The binder covered a largely hydrophobic surface of the heat shock protein Hsp20 from Gallaecimonas: an N-terminal helix rich in aromatic residues and the neighbouring strands and loops, edged with charged side chains. All structures and binding effects described here were computed, and none was measured.

Target sequence: MSLVTWDPFKEMDNLFNRYFQRQNREASGWLPAVDIDEDEQAFHLAFEVPGIAKENIEVSVHQGMLTVSGERSREEKGQNHRTERSYGKFSRSFSLPDNIDPGAIEARFDSGLLILALPKSKLLHEPKRIEVQ

Starting minibinder (94 residues): SEEVRAARELQEFFRRGRGDPSVRALMRLMQRVAVLALRGDPGARAAREEFFSALKSHPEVQKIGMPDQALRDLITDFYFQMYRVVRRLRRAAQ

A model of the two together, with the target as the first chain:
Amino acid sequence: MSLVTWDPFKEMDNLFNRYFQRQNREASGWLPAVDIDEDEQAFHLAFEVPGIAKENIEVSVHQGMLTVSGERSREEKGQNHRTERSYGKFSRSFSLPDNIDPGAIEARFDSGLLILALPKSKLLHEPKRIEVQ
Amino acid sequence: SEEVRAARELQEFFRRGRGDPSVRALMRLMQRVAVLALRGDPGARAAREEFFSALKSHPEVQKIGMPDQALRDLITDFYFQMYRVVRRLRRAAQ
Repeated sequence: MSLVTWDPFKEMDNLFNRYFQRQNREASGWLPAVDIDEDEQAFHLAFEVPGIAKENIEVSVHQGMLTVSGERSREEKGQNHRTERSYGKFSRSFSLPDNIDPGAIEARFDSGLLILALPKSKLLHEPKRIEVQ
Repeated sequence: SEEVRAARELQEFFRRGRGDPSVRALMRLMQRVAVLALRGDPGARAAREEFFSALKSHPEVQKIGMPDQALRDLITDFYFQMYRVVRRLRRAAQ
């Protein structure tokens, strides 16, 4: 049975509306900058999170949604004259493609970068040969 | 922000373009990107670059003045979302 109403223009409009809704929610806090790259084996994400200990960063996957969250606290040193860095809680979320195995996601922390590798699963698009005894 | 403003103009480009053959061709190309991605086809990356190039070269999109990297970032975000939508629709059709 095929889908009765696939309308690519409606879906595109829905994508924009979700984009704007996400911008409004994430604008209520600060958002780390992120680079997203893709090669044949994986997606690679690099989040700029300087001044945040890795123990204060949470990376989770729930129902196909990757969420990176945490908090950057300002160290108080006497009288403050200017604050230009963003502080407080942050949360940034991405929908994962179906060919990503959440159990294979790797995270590392390097010089203020949180680096995630999201390996693509071969099992989602390769037939598995079953051996007969 | 300037990126959000440009994204709204791009949304309007697609809204106005429902009856425009050149815009419909862009939408078919994006659908093809999603299908290739769901198959795990290595051609999905090349198809995504083709979509980016076709979209960037459209005269109405050029008037928006969106930087190449901002447009790439937006398409990457849509690619992740569209992949999910097409997969869900395929599962529902089984």

Binder helices 1 and 2 lay against target residues from Trp6 to Gln23, while helix 5 spanned the target's helix and strands. Each candidate was made from the template, the best design up to that point, and compared with it.

## Candidate 1: T76V

As a variant of the template, T76V was predicted to be an equally effective binder. In helix 5, threonine had touched target Ile36, and the similarly sized, nonpolar valine also reached Val34 and Phe94. This broader contact brought no evident benefit, and the template was unchanged.

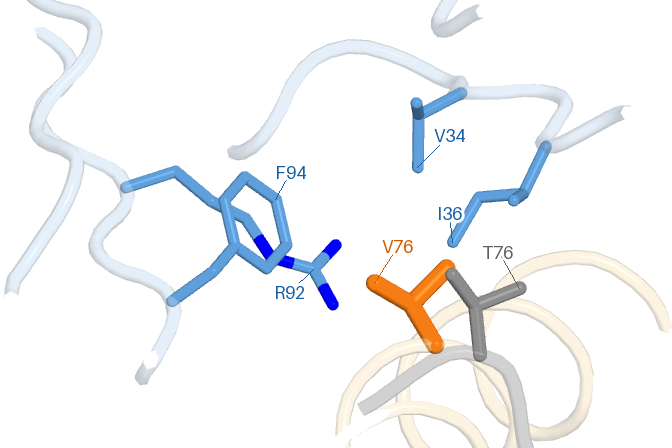
T76V with target Val34, Ile36, Arg92 and Phe94, showing the old side chain in gray, the new in orange and target residues in blue. Throughout, dashed lines are the polar contacts of just the one model drawn; a bond that most other predictions lack is treated as absent in the text.

## Candidate 2: M30F, T76V, R87N

The variant combining M30F, T76V and R87N was predicted to bind better. In helix 2, Phe30 extended methionine's contact with target Met12 to Trp6, Pro8 and Leu15. Val76 met target Ile36 and Phe94, while position 87 exchanged a salt bridge with target Asp98 for a hydrogen bond to Asn99. The aromatic ring may have filled its hydrophobic site more fully, although its contribution was not isolated. All three substitutions were carried forward.

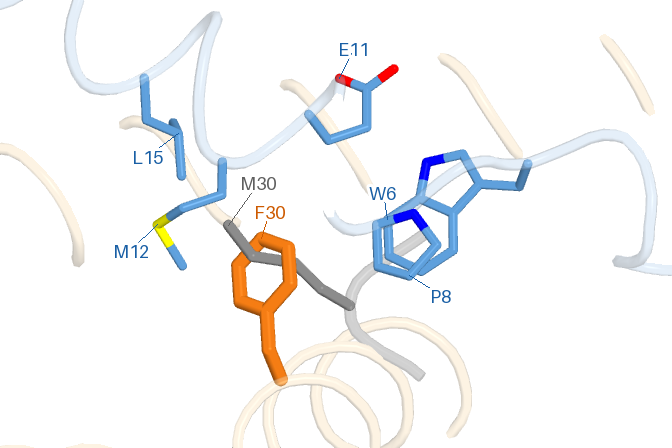
M30F with target Trp6, Pro8, Glu11, Met12 and Leu15.

## Candidate 3: A70L

Under A70L, modelled binding was better. Alanine at this helix 5 position had made no persistent target contact, whereas leucine reached target Tyr19. Covering that ring plausibly outweighed contacts lost elsewhere, including that of binder Leu74 with the same tyrosine. This candidate became the template.

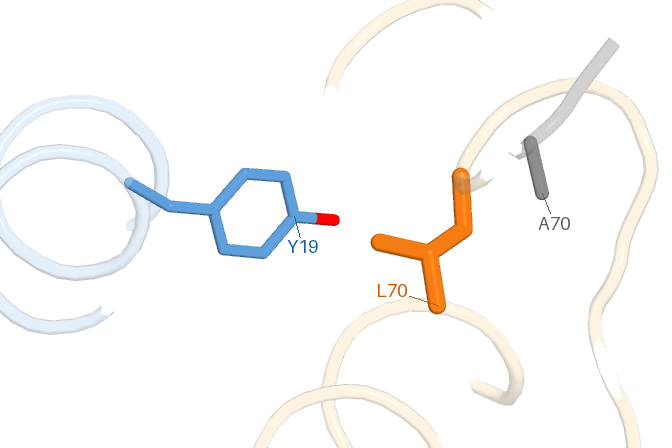
A70L with target Tyr19.

## Candidate 4: F30Y, L70F

Given F30Y and L70F, binding was expected to be essentially unaltered. Tyr30 retained the contacts with target Trp6, Pro8, Glu11 and Met12, and Phe70 remained on target Tyr19. The larger side chains appeared to fit but found no new partners, and neither was kept.

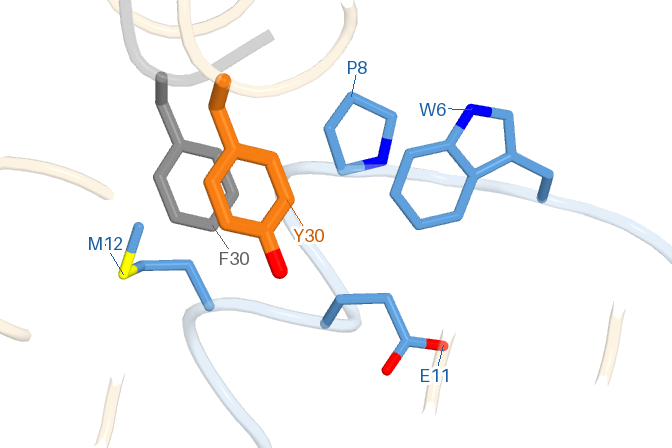
F30Y with target Trp6, Pro8, Glu11 and Met12.

## Candidate 5: Q11K

Q11K gave a binder predicted to be about as effective as the template. In helix 1, lysine replaced glutamine's hydrogen bond to target Asp13 with a salt bridge and still engaged Phe16 and Asn17. Binder Arg15 lost its own bridge to Asp13, suggesting that one charge pair merely displaced another. Gln11 was retained.

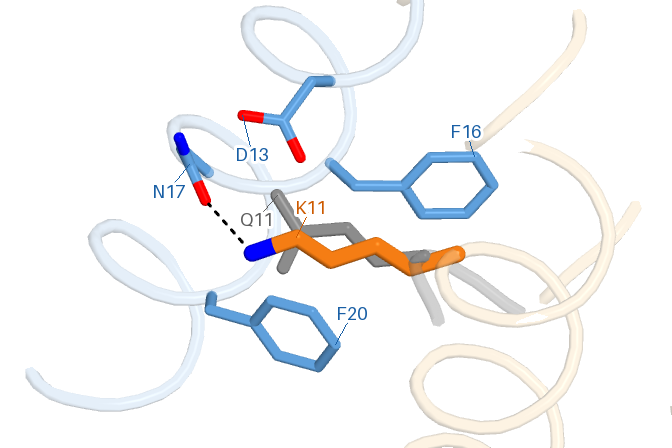
Q11K with target Asp13, Phe16, Asn17 and Phe20.

## Candidate 6: A7I, F14L, L74W

The variant carrying A7I, F14L and L74W was computed to bind far worse. Ile7 and Leu14 kept their predecessors' partners on the target helix, and Trp74 added target Tyr19 to its Phe16 contact. However, binder Leu70 lost Tyr19, and binder Gln69 and Arg72 lost interactions with target Leu31. Extra bulk may have displaced the start of helix 5, but no single substitution could be blamed. All were discarded.

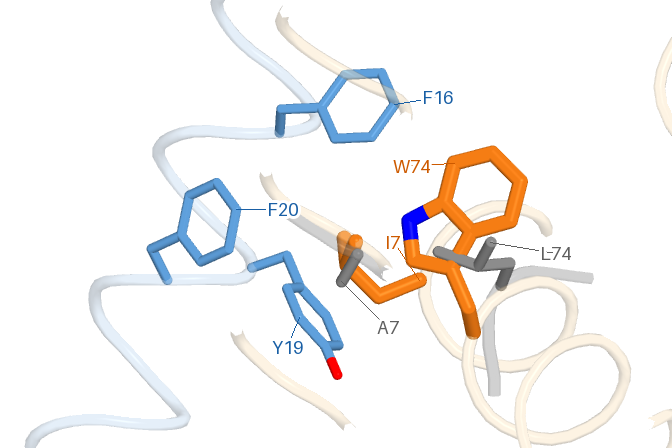
A7I and L74W with target Phe16, Tyr19 and Phe20.

## Candidate 7: V35I

Under V35I, predicted binding was largely unaffected. Neither side chain at this helix 2 position touched the target consistently, so the added carbon presumably had little to act on. The template stood.

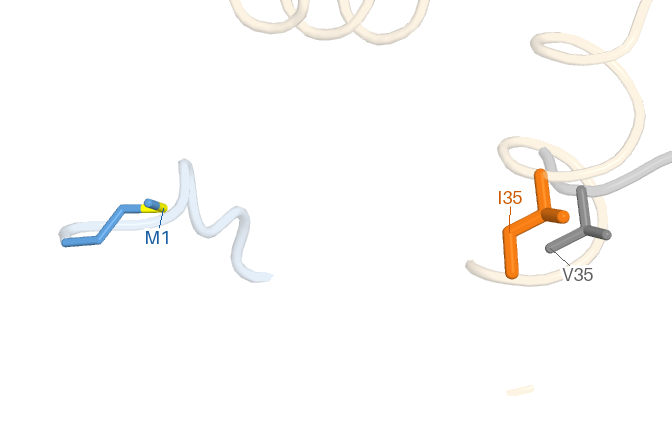
V35I with target Met1.

## Candidate 8: R18A, Q81E

Given R18A and Q81E, diminished binding was expected. Binder loop position 18 stayed against target Phe9 but lost its salt bridge to Asp7. In helix 5, Glu81 gained a bridge to target Arg18, yet put a negative charge beside target Glu11, to which glutamine had hydrogen-bonded. Either substitution could have been responsible, and neither was adopted.

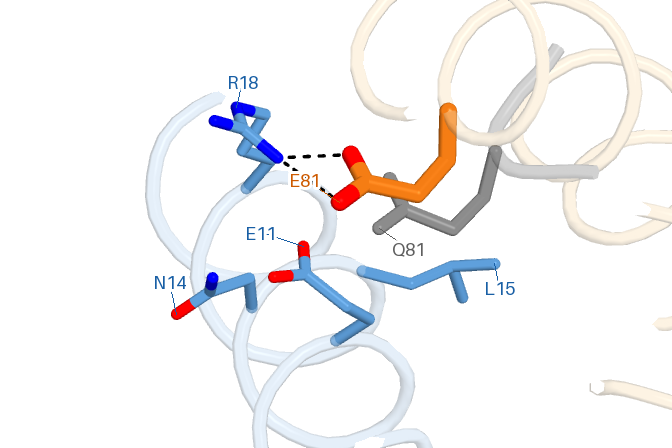
Q81E with target Glu11, Asn14, Leu15 and Arg18.

## Candidate 9: V4L

As a variant of the template, V4L was a comparable binder in the model. Near the start of helix 1, leucine kept valine's contact with target Gln23 and added Phe20, perhaps too peripherally to matter. Val4 remained.

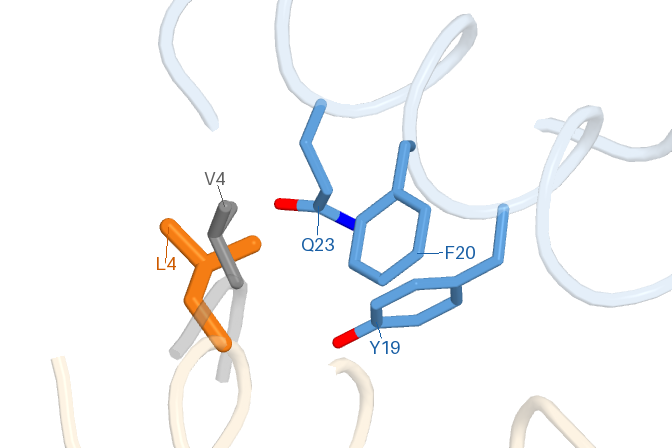
V4L with target Tyr19, Phe20 and Gln23.

## Candidate 10: Q11R, R72Y

The variant with Q11R and R72Y was predicted to bind worse. Arg11 formed a salt bridge with target Asp13, as lysine had. Binder Arg72 had hydrogen-bonded to the backbone of target Leu31 and Pro32, whereas tyrosine only grazed Ala33 and Arg92. Since Q11K had been neutral, R72Y seemed the likelier cause, although it was not tested alone. Both were dropped.

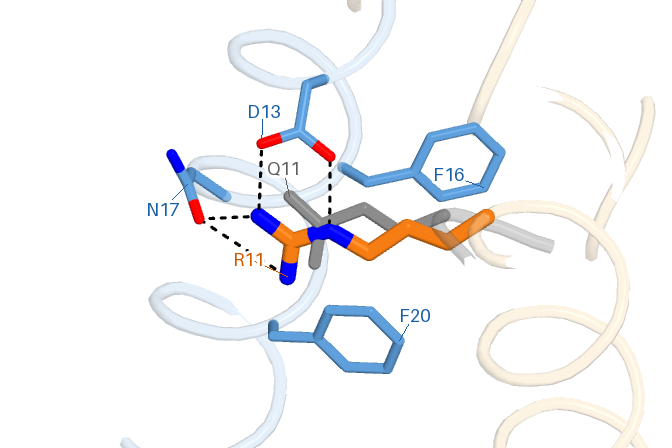
Q11R with target Asp13, Phe16, Asn17 and Phe20.

## Candidate 11: L38A

Under L38A, computed binding was better. Neither residue at this helix 2 position made a lasting target contact, so direct interactions did not explain the gain. Elsewhere, binder Leu74 regained target Tyr19, binder Phe80 reached target Leu118, and the backbone of binder Asp73 bonded to target Arg22, while other contacts lapsed. The helices may have settled differently. Ala38 entered the template.

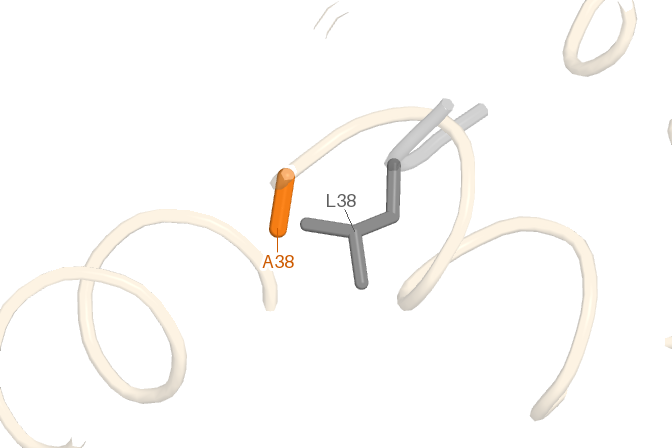
L38A, with no target residue near enough to be drawn.

## Candidate 12: L10A

Given L10A, binding was expected to be greatly diminished. Alanine still touched target Phe16, but along helix 1, Ala7 lost that ring and Val4 lost target Gln23. Leucine's bulk probably both buried Phe16 and helped seat the helix. The substitution was rejected.

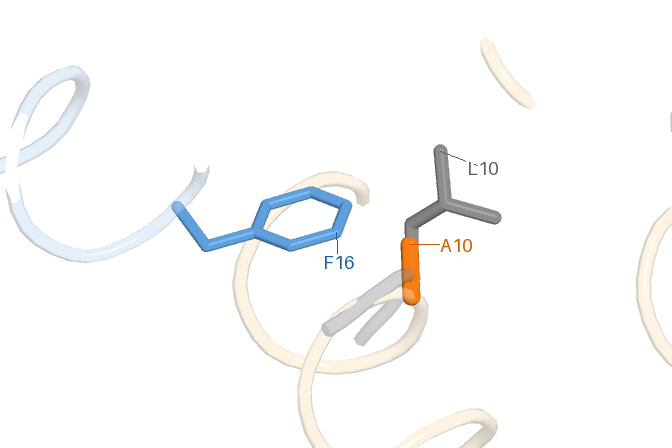
L10A with target Phe16.

## Candidate 13: R24Q, Q81A

R24Q with Q81A gave a binder predicted to be far weaker than the template. In helix 2, Gln24 rested on target Phe9, which arginine had only brushed. Ala81 lost glutamine's hydrogen bonds to target Glu11 and Arg18 and scarcely reached Leu15. This loss was the more plausible cause, though the pair was not separated. Neither was kept.

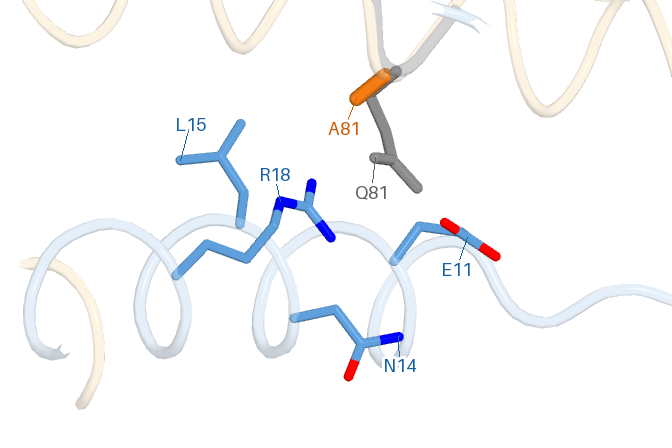
Q81A with target Glu11, Asn14, Leu15 and Arg18.

## Candidate 14: D77E

The D77E variant was modelled to bind far worse. Like aspartate, glutamate touched target Leu15 and formed a salt bridge with Arg22, so its own contacts offered no explanation. Binder Asp73 lost its backbone hydrogen bond to that arginine, suggesting that the longer side chain disturbed the local geometry. Asp77 was retained.

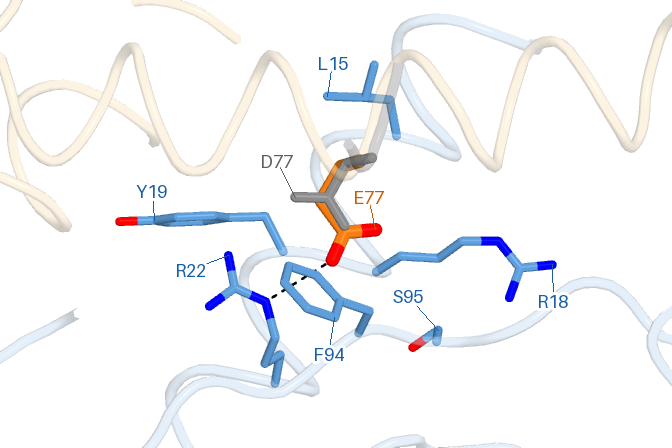
D77E with target Leu15, Arg18, Tyr19, Arg22, Phe94 and Ser95.

## Candidate 15: R18H

Under R18H, predicted binding was worse. Histidine, shorter than arginine and mostly uncharged, kept the contact with target Phe9 but lost the salt bridge to Asp7. Together with candidate 8, this pointed to a useful charge pair, and binder Arg18 stayed.

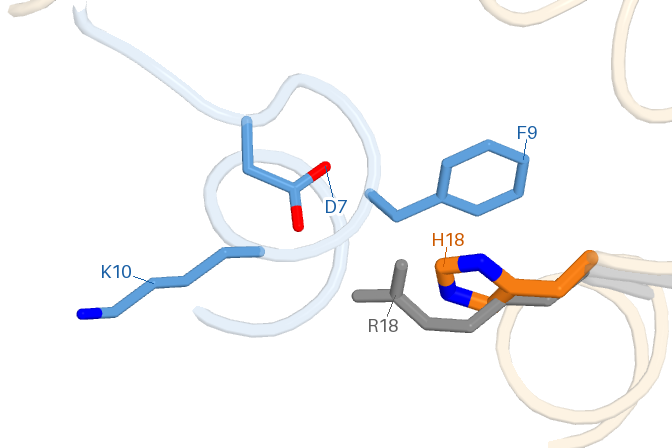
R18H with target Asp7, Phe9 and Lys10.

## Candidate 16: L10I, D73K

Given L10I and D73K, improved binding was expected. Ile10 preserved a bulky contact with target Phe16. Position 73 gave up its interactions with target Arg22 and Arg92, and lysine instead formed a salt bridge with target Glu26, hydrogen-bonded to Gln23 and lay against Leu31. Binder Glu3 also gained a hydrogen bond to target Tyr19. Lysine's reach and charge may have suited this edge of the site, but neither substitution was tried alone. Both were carried forward.

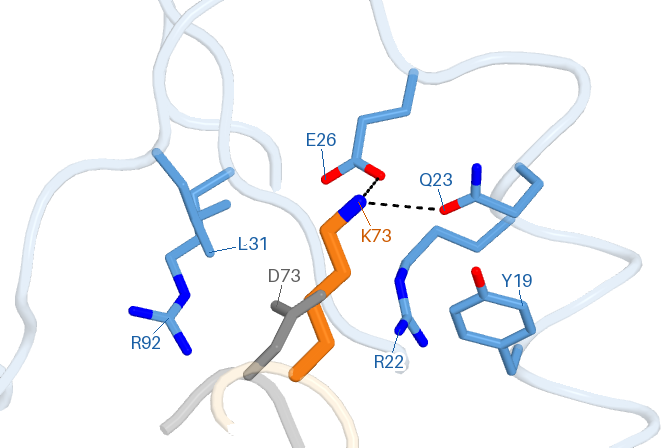
D73K with target Tyr19, Arg22, Gln23, Glu26, Leu31 and Arg92.

## Final design and target preferences

Candidate 16 was the best design overall, with far better predicted binding than the start and a confidently modelled interface. It carried L10I, M30F, L38A, A70L, D73K, T76V and R87N.

Final sequence: SEEVRAAREIQEFFRRGRGDPSVRALMRLFQRVAVLAARGDPGARAAREEFFSALKSHPEVQKIGMPDQLLRKLIVDFYFQMYRVVNRLRRAAQ

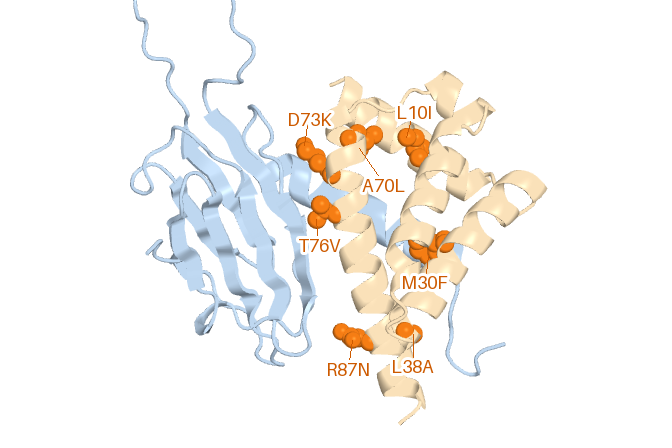
The final complex, with the target in pale blue, the binder in pale orange and side chains that differ from the start as orange spheres.

The predictions favored hydrophobic cover for the target helix: a bulky aliphatic residue at binder position 10 against target Phe16, an aromatic at 30 against target Trp6, Pro8 and Met12, and leucine or phenylalanine at 70 against target Tyr19. Binder Tyr79, Phe80 and Tyr83 covered the strands and adjoining loop but were never varied. Away from direct contact, alanine was preferred to leucine at 38.

Among the binder's polar residues, the predictions favored Arg18 opposite target Asp7, Arg72 along the target backbone, Lys73 near target Glu26, the short Asp77 at target Arg22, and neutral Gln81 between target Glu11 and Arg18. Support for positions 30, 72, 73 and 81 came only from combined substitutions. The predictions argued against shrinking position 10, lengthening 77 or removing the charge at 18 and, less conclusively, against replacing Arg72 or Gln81 or crowding the target's aromatic residues from positions 7 and 74.